Side-chain swaps in a nanobody against a lipopolysaccharide core biosynthesis protein

An arginine near the N terminus marked one side of the binding site on the target, a lipopolysaccharide core biosynthesis protein from Enterobacteriaceae. Beyond it lay a largely nonpolar patch, a loop and a helix. All structures and binding outcomes described here were computed, and none was measured.

Target sequence: MTRQYVVIQPTARQLFKCWDNDKFSRVIDAVQRRGYQVVLTSGPATDEIACVDDIARGCETIPVTGLAGKTRFPELGALIDHADLFIGVDSAPGHIAAAVKTPVICLFGATDHVFWRPWTDDMIQFWAGNYEPMPERHELDRNKKYLSVIPAEDVIAATEKMLPHEARPIDLDSLV

Starting nanobody: EVQLVESGGGLVQAGGSLRLSCVASGITSDLFFLAWYRQPPGNERDWVATIIGEVKLYADSVKGRFTVSRDNAKNTLYLQMNSLEPEDTATYYCWDDTRGIWGQGTLVTVSS

Predicted complex (target, then binder):
Amino acid sequence: MTRQYVVIQPTARQLFKCWDNDKFSRVIDAVQRRGYQVVLTSGPATDEIACVDDIARGCETIPVTGLAGKTRFPELGALIDHADLFIGVDSAPGHIAAAVKTPVICLFGATDHVFWRPWTDDMIQFWAGNYEPMPERHELDRNKKYLSVIPAEDVIAATEKMLPHEARPIDLDSLV
Amino acid sequence: EVQLVESGGGLVQAGGSLRLSCVASGITSDLFFLAWYRQPPGNERDWVATIIGEVKLYADSVKGRFTVSRDNAKNTLYLQMNSLEPEDTATYYCWDDTRGIWGQGTLVTVSS
């Protein structure tokens, strides 16, 4: 019996495309309380792997982190294809999720959220511009996390819509 | 309690083959994320291969020579190692990422 799981790639090469680490930790805990295993992925850069580690440390239940920096696109595609949900930011993995028809939650900030939208109907997109005005391209501060205006509560609610059932029970390691 | 126990290590000539096993005890069903790592003498522990769900991943240094597999009925992870080279000499460890536990390791020595 294969465990049900959610893939989250929280990282991008550019800081301004990233969401707050503690908000990802809250989303992870909410998803895992419903019995889904969260699997974190990242690109190979040291700061991306460190970001995954920081998010995991913020969780009540440590998610799977052993793939951080280890997935190339074919393996990432296979992983996402078997997942119940993909959550990510404005980067290539969201488009992979759309291509394999896995449900997607994606978070966009100061980039063109219409143009770069993953091509799928099975998606909830959060755009920071719905919460406060985004800068013009020439005014972009590449050191600012524009996504911080998106509340964790809204993303958690989206996970409840896209995962309408609790995960199937599995046998647990029970130790007294 | 959950424990991982590796076996199948030993001395083998270059070009030979070995099959390592990692048996998970104390559970009956769920081996979601299992991996092989190895620690060459005097070096850090290096990732070798992972099986997660239905997906298999390999370090570049072992692709095409090593195959990871799982037998869920036996709660056992395998590493088939072919075309062994002296550089493959290491203690091989099993890792369960879901539970955060290591096995005790099994030594593989490849002689030239």

Numbering runs sequentially along each chain, without an antibody scheme. Initially, the binder's Asp30 paired with target Arg3, while Phe32 and Phe33, also in CDR1, covered the nonpolar patch. CDR2 reached the target helix around Glu75, and Asp97 in CDR3 met the target loop at Thr65 and Gly66. Each variant was compared with the parent sequence, meaning the best design up to that point.

1. Ile52Arg+Glu54Trp+Arg99Lys gave a large predicted loss. Binder Ile52 had rested against target Val39, Leu67 and Leu79, Glu54 had only grazed the target, and Arg99 had sat near target Arg3. No reliable complex emerged. Burying a charge at position 52 was a plausible cause, but the swaps could not be separated.

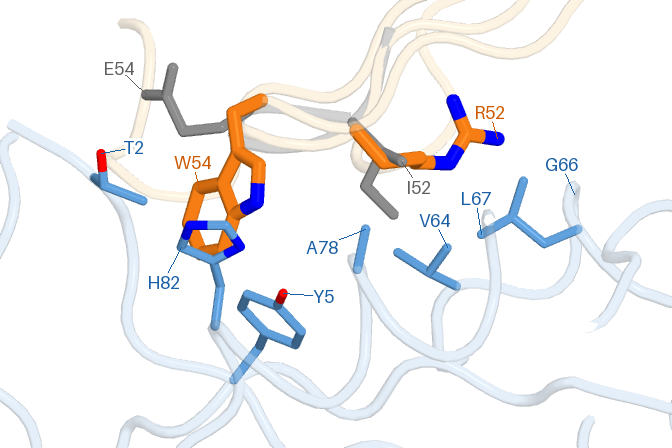
Ile52Arg and Glu54Trp overlaid on the parent pose, with old side chains gray, new ones orange and target residues, including Leu67 and His82, blue. In every panel, a dashed line is a polar contact in that particular model; the text follows the consensus of the predictions, so the two can differ.

2. Asp30Arg was computed to be unfavorable. The aspartate's salt bridge to target Arg3 disappeared, and the new arginine lay against target Ile170 and Leu175. Binder Phe33 also slipped off target Gly66 and Leu67. Reversing the charge probably turned an attraction into a repulsion.

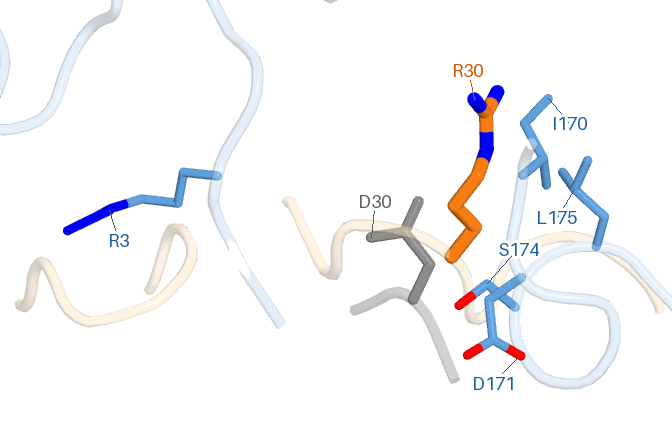
Asp30Arg with target Arg3, Ile170 and Leu175.

3. With Phe33Leu+Leu57Phe+Asp97Ile, predicted affinity fell sharply. Binder Phe33 and Asp97 had both held the target loop around Gly66, while Leu57 had touched target Leu67, Thr71 and Glu75. The variant could not be placed with confidence. Isoleucine lacks aspartate's hydrogen-bonding side chain, which may have contributed.

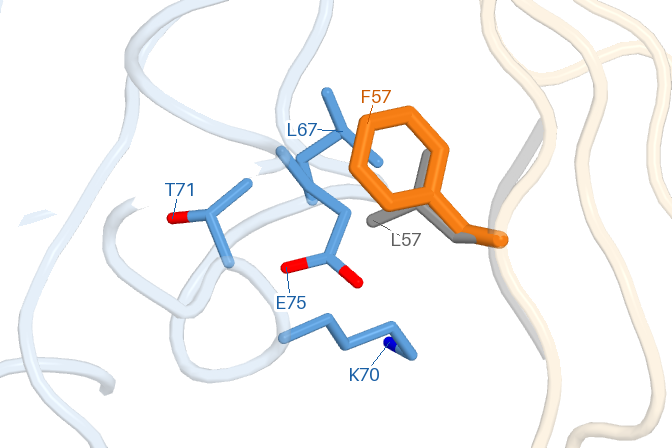
Leu57Phe overlaid on the parent pose, near target Leu67, Thr71 and Glu75.

4. Asp30Ala was expected to reduce affinity. The binder shifted, and the alanine settled by target Leu172, Asp173 and Ser174, away from Arg3. Since removing the charge also hurt, the salt bridge itself appeared useful.

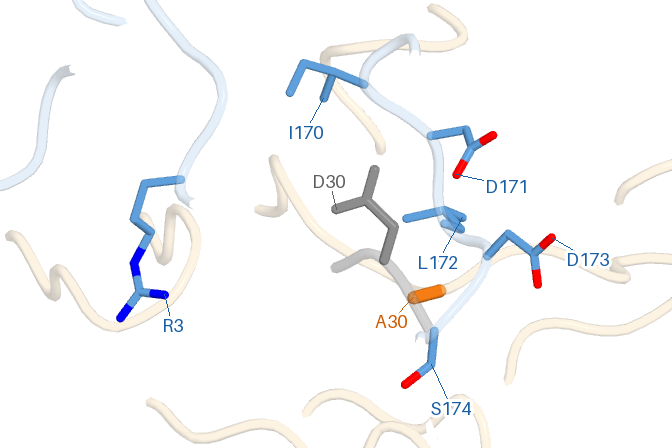
Asp30Ala with target Arg3 and the stretch from Ile170 to Ser174.

5. Ile52Val+Gly53Arg+Leu57Phe gave a predicted gain and became the parent sequence. Where glycine had made no lasting contact, binder Arg53 lay along target Thr2 and Tyr5 and hydrogen-bonded to the backbone of target Arg3. The smaller Val52 kept target Leu79 but released Val39 and Leu67, while Phe57 added target Leu79 to leucine's contacts. The credit belonged to the three swaps jointly.

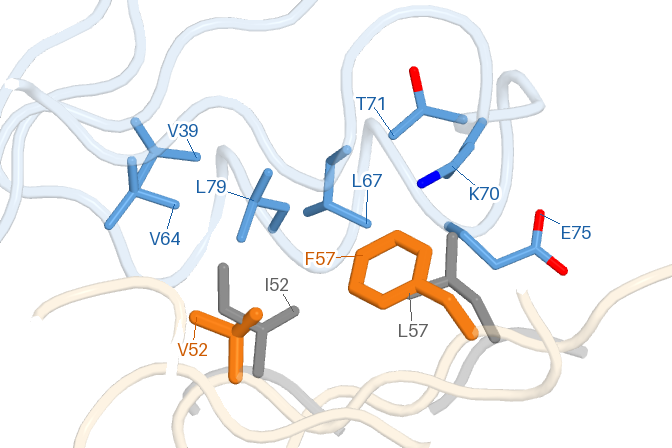
Leu57Phe and Ile52Val with target Val39, Leu67, Glu75 and Leu79.

6. Ser29Tyr+Phe32Met+Phe57His was computed to be strongly unfavorable, and no trustworthy binding mode was found. Binder Ser29 had merely brushed target Met1, but Phe32 had covered target Tyr5 and Val39, and Phe57 target Leu67 and Leu79. Replacing both phenyl rings may have cost too much nonpolar contact.

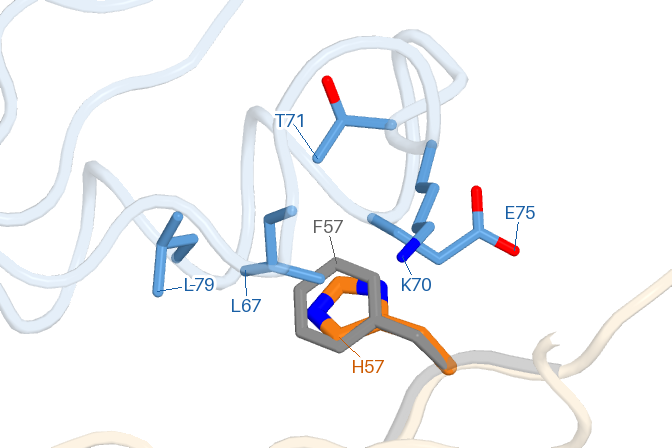
Phe57His overlaid on the parent pose, near target Leu67, Glu75 and Leu79.

7. Phe32Trp left predicted affinity about level and was not kept. The indole retained contact with target Arg3, Tyr5 and Gln37 but lost Val39. This spot seemed to accept a larger aromatic ring without rewarding it.

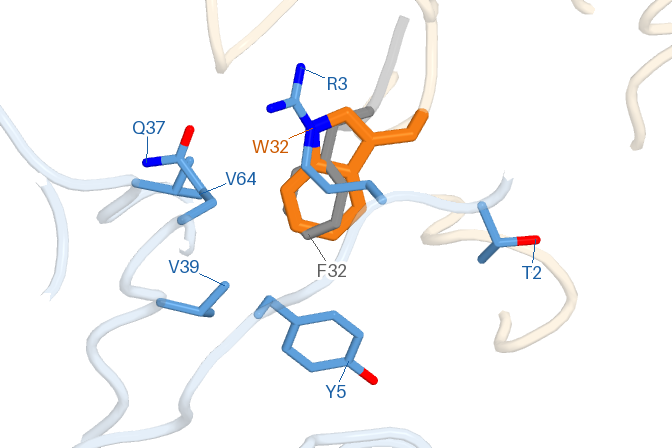
Phe32Trp with target Arg3, Tyr5, Gln37 and Val39.

8. Thr98Val was expected to enhance affinity and was carried forward. Both side chains at this CDR3 position only skimmed target Arg3, Gln37 and Val64, so the contacts did not explain the gain. A methyl in place of a hydroxyl may have suited the surroundings of target Val64.

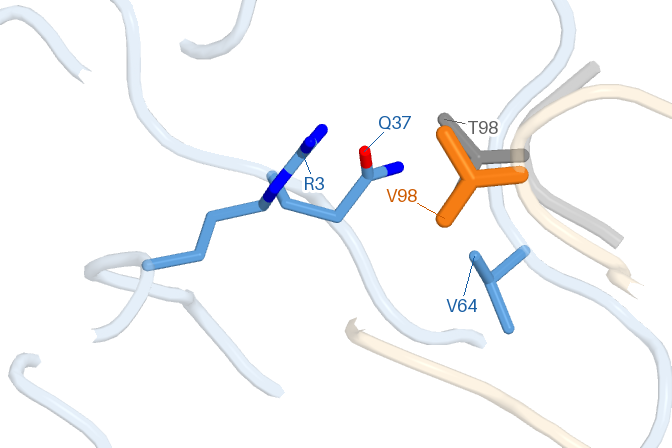
Thr98Val with target Arg3, Gln37 and Val64.

9. For Thr28Arg+Asp30Trp+Phe33Asn, the predicted loss was large. The binder moved, leaving Arg28 only lightly against target Met1. Trp30 touched target Thr2, giving up aspartate's salt bridge and backbone hydrogen bond to target Arg3, and Asn33 kept target Val64 but lost Gly66 and Leu67. CDR1 probably suffered from losing polar and nonpolar contacts together.

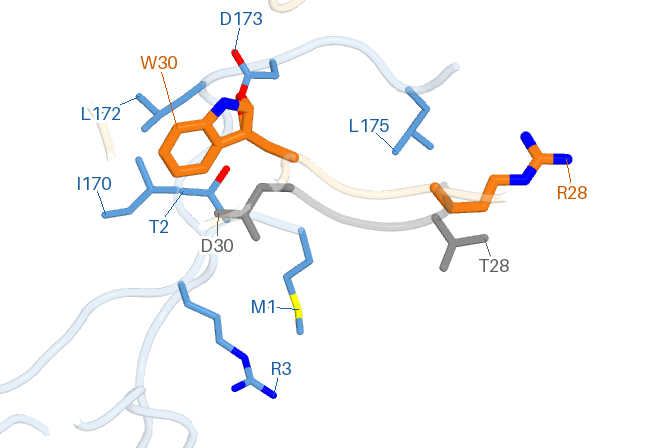
Asp30Trp and Thr28Arg with target Met1, Thr2, Arg3 and Ile170.

10. Asp30Arg, now made in the updated parent sequence, again lowered predicted affinity. The arginine hydrogen-bonded to target Gln37, but the links to target Arg3 were gone, and binder Phe32 left target Arg3 and Val39. New contacts, including a hydrogen bond from binder Glu54 to target His82, apparently did not compensate.

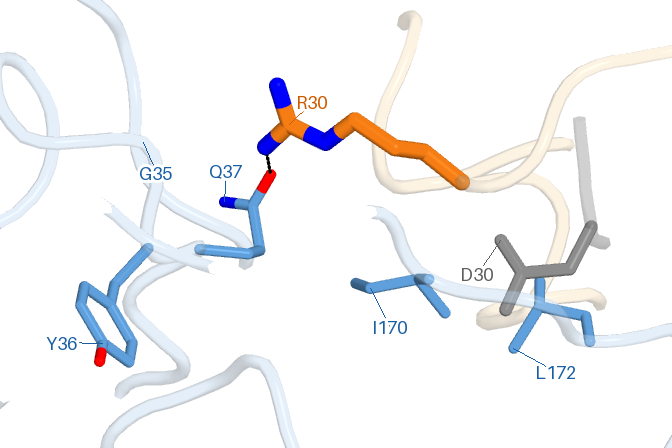
Asp30Arg near target Gln37 and Ile170, with the parent overlaid on the variant's pose.

11. Glu54Pro was computed to be unfavorable. Proline touched target His82, whereas glutamate had had no stable partner. However, binder Arg53 lost target Thr2, and the contacts of Phe32 and Phe33 were rearranged. Proline's rigid backbone may have distorted CDR2, outweighing the added contact.

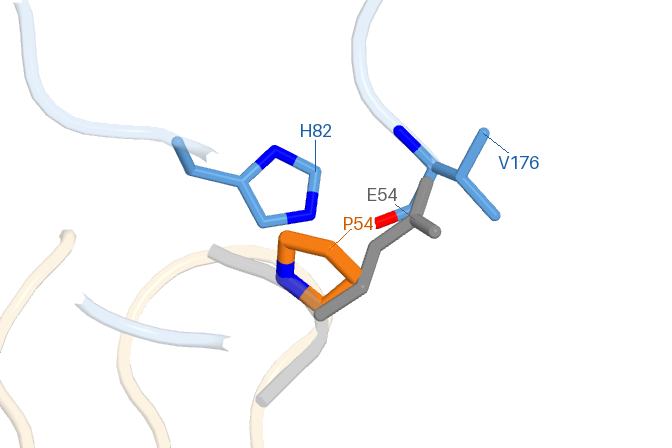
Glu54Pro with target His82 and Val176.

12. With Gly100Lys, predicted affinity rose, and the swap joined the parent sequence. This CDR3 glycine had not engaged the target consistently. Lysine lay against target Ile62 and hydrogen-bonded to the backbone of target Pro63. Its long nonpolar stem and polar tip likely suited this edge of the site.

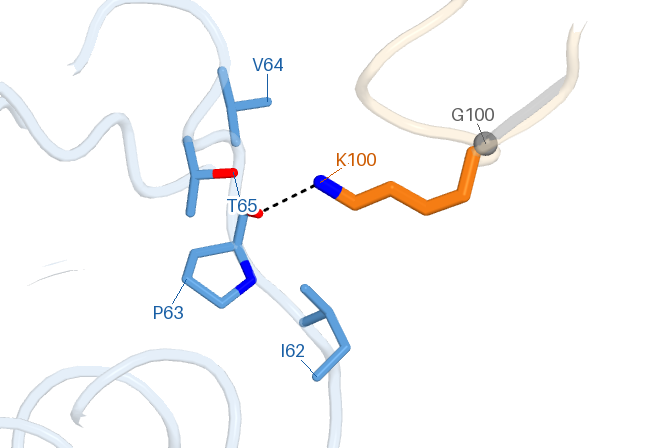
Gly100Lys with target Ile62, Pro63, Val64 and Thr65.

13. Arg53Gln+Val55Phe+Phe57Asn brought a predicted loss. Binder Gln53 preserved the backbone hydrogen bond to target Arg3 but lost target Tyr5. Asn57 traded contact with target Leu67, Thr71 and Glu75 for a hydrogen bond to the backbone of target Lys70. Although Phe55 reached target Leu67, that probably did not replace the packing lost elsewhere in CDR2.

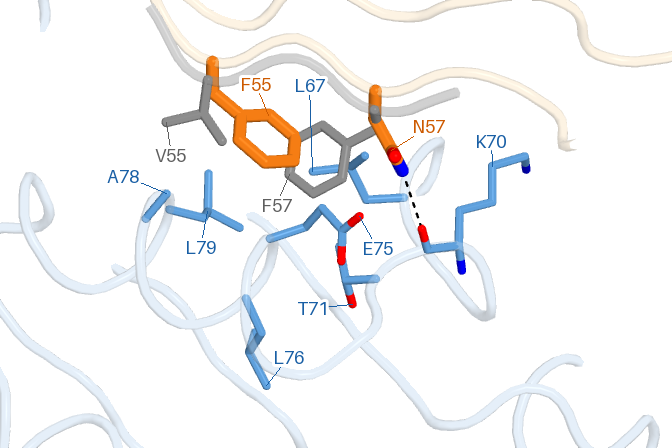
Phe57Asn and Val55Phe with target Leu67, Lys70, Glu75 and Ala78.

14. Phe33Met was computed to be roughly neutral, so the parent sequence stood. Methionine held target Val64 and Leu67 but not Gly66, and binder Phe57 picked up target Leu79. Nonpolar bulk seemed to matter more here than aromaticity.

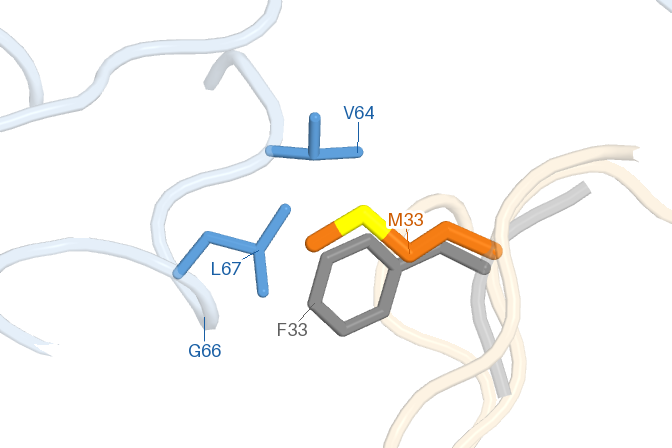
Phe33Met with target Val64, Gly66 and Leu67.

15. Asp97Leu was expected to reduce affinity greatly. The aspartate had touched target Val64 and hydrogen-bonded to the backbone of target Thr65 and Gly66, and with leucine no dependable complex was obtained. Leucine is similarly branched, but its side chain cannot accept hydrogen bonds, so this single swap suggested that those bonds anchored the binder.

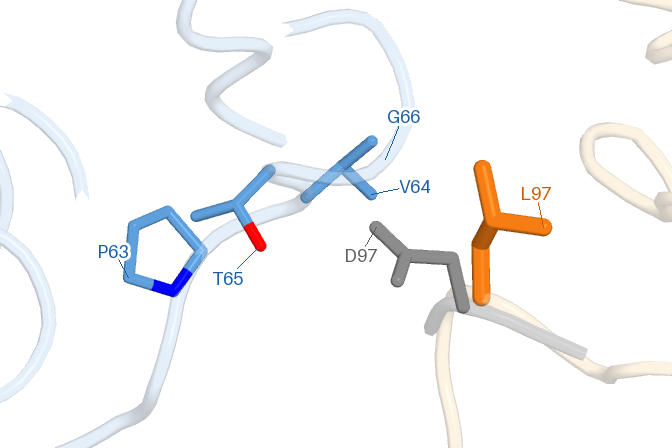
Asp97Leu overlaid on the parent pose, near target Val64, Thr65 and Gly66.

16. After Ile27Asn+Asp30Tyr+Asp97Phe, predicted affinity fell steeply, and the binder's placement was uncertain. Binder Ile27 had had no regular target partner. The likelier cause was removal of the aspartates that held target Arg3 and the loop backbone, since replacing either alone had already been unfavorable.

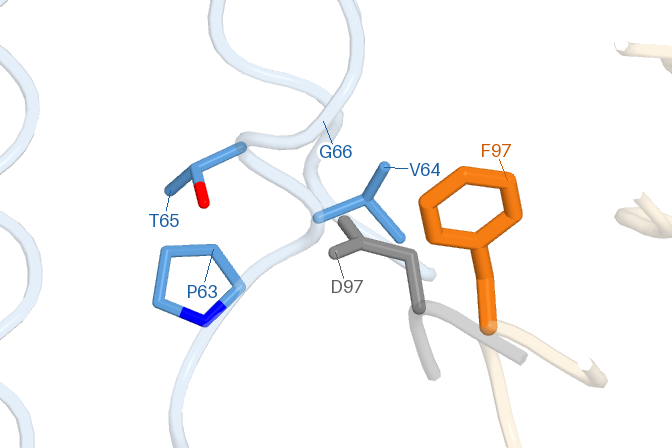
Asp97Phe with the target loop from Pro63 to Gly66.

17. Thr28Arg+Phe33His+Val98Ile produced a predicted loss. Binder position 28 gave up its hydrogen bond to target Asp171, and His33 kept target Val64 but lost Gly66 and Leu67. Ile98 sat more firmly against target Gln37 and Val64, apparently without offsetting the CDR1 changes, though no swap was isolated.

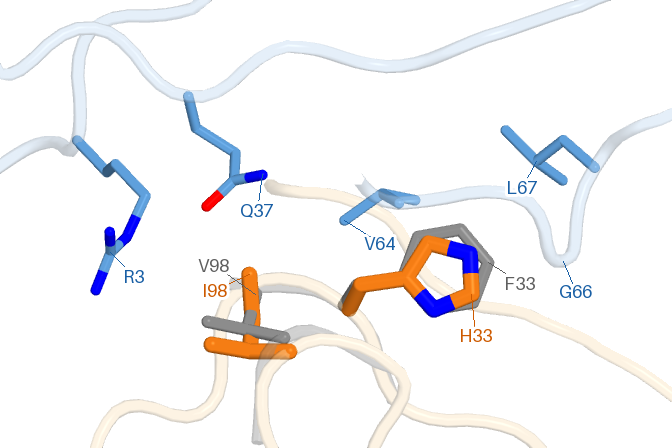
Phe33His and Val98Ile with target Gln37, Val64, Gly66 and Leu67.

The best design was variant 12, which carried Ile52Val+Gly53Arg+Leu57Phe+Thr98Val+Gly100Lys. It showed a large predicted gain over the starting nanobody, and its interface was modelled with confidence.

Final sequence: EVQLVESGGGLVQAGGSLRLSCVASGITSDLFFLAWYRQPPGNERDWVATIVREVKFYADSVKGRFTVSRDNAKNTLYLQMNSLEPEDTATYYCWDDVRKIWGQGTLVTVSS

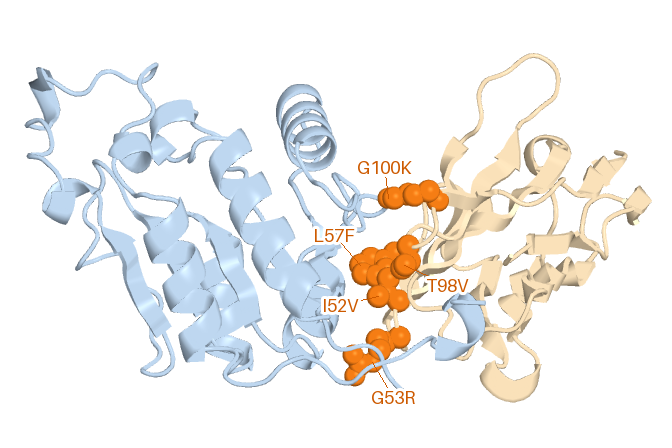
The whole final complex, with the target pale blue, the binder pale orange and side chains that differ from the start as orange spheres.

Against this target, the predictions favored two binder aspartates: Asp30, paired with target Arg3, and Asp97, bonded to the backbone of target Thr65 and Gly66. Over the nonpolar patch they favored bulky hydrophobic side chains, with phenylalanine or tryptophan at binder position 32 and phenylalanine or methionine at 33. In CDR2 they preferred Val52, Arg53 and Phe57 as a set, spanning the target's N terminus and helix. In CDR3 they preferred valine to threonine at 98, and a lysine at 100 that reached target Ile62 and Pro63.

The predictions argued against replacing either aspartate with a nonpolar or positive residue, and against proline at binder position 54. Arginine at 28 or 52 and polar side chains at 33 or 57 also looked risky, although these appeared only alongside other swaps.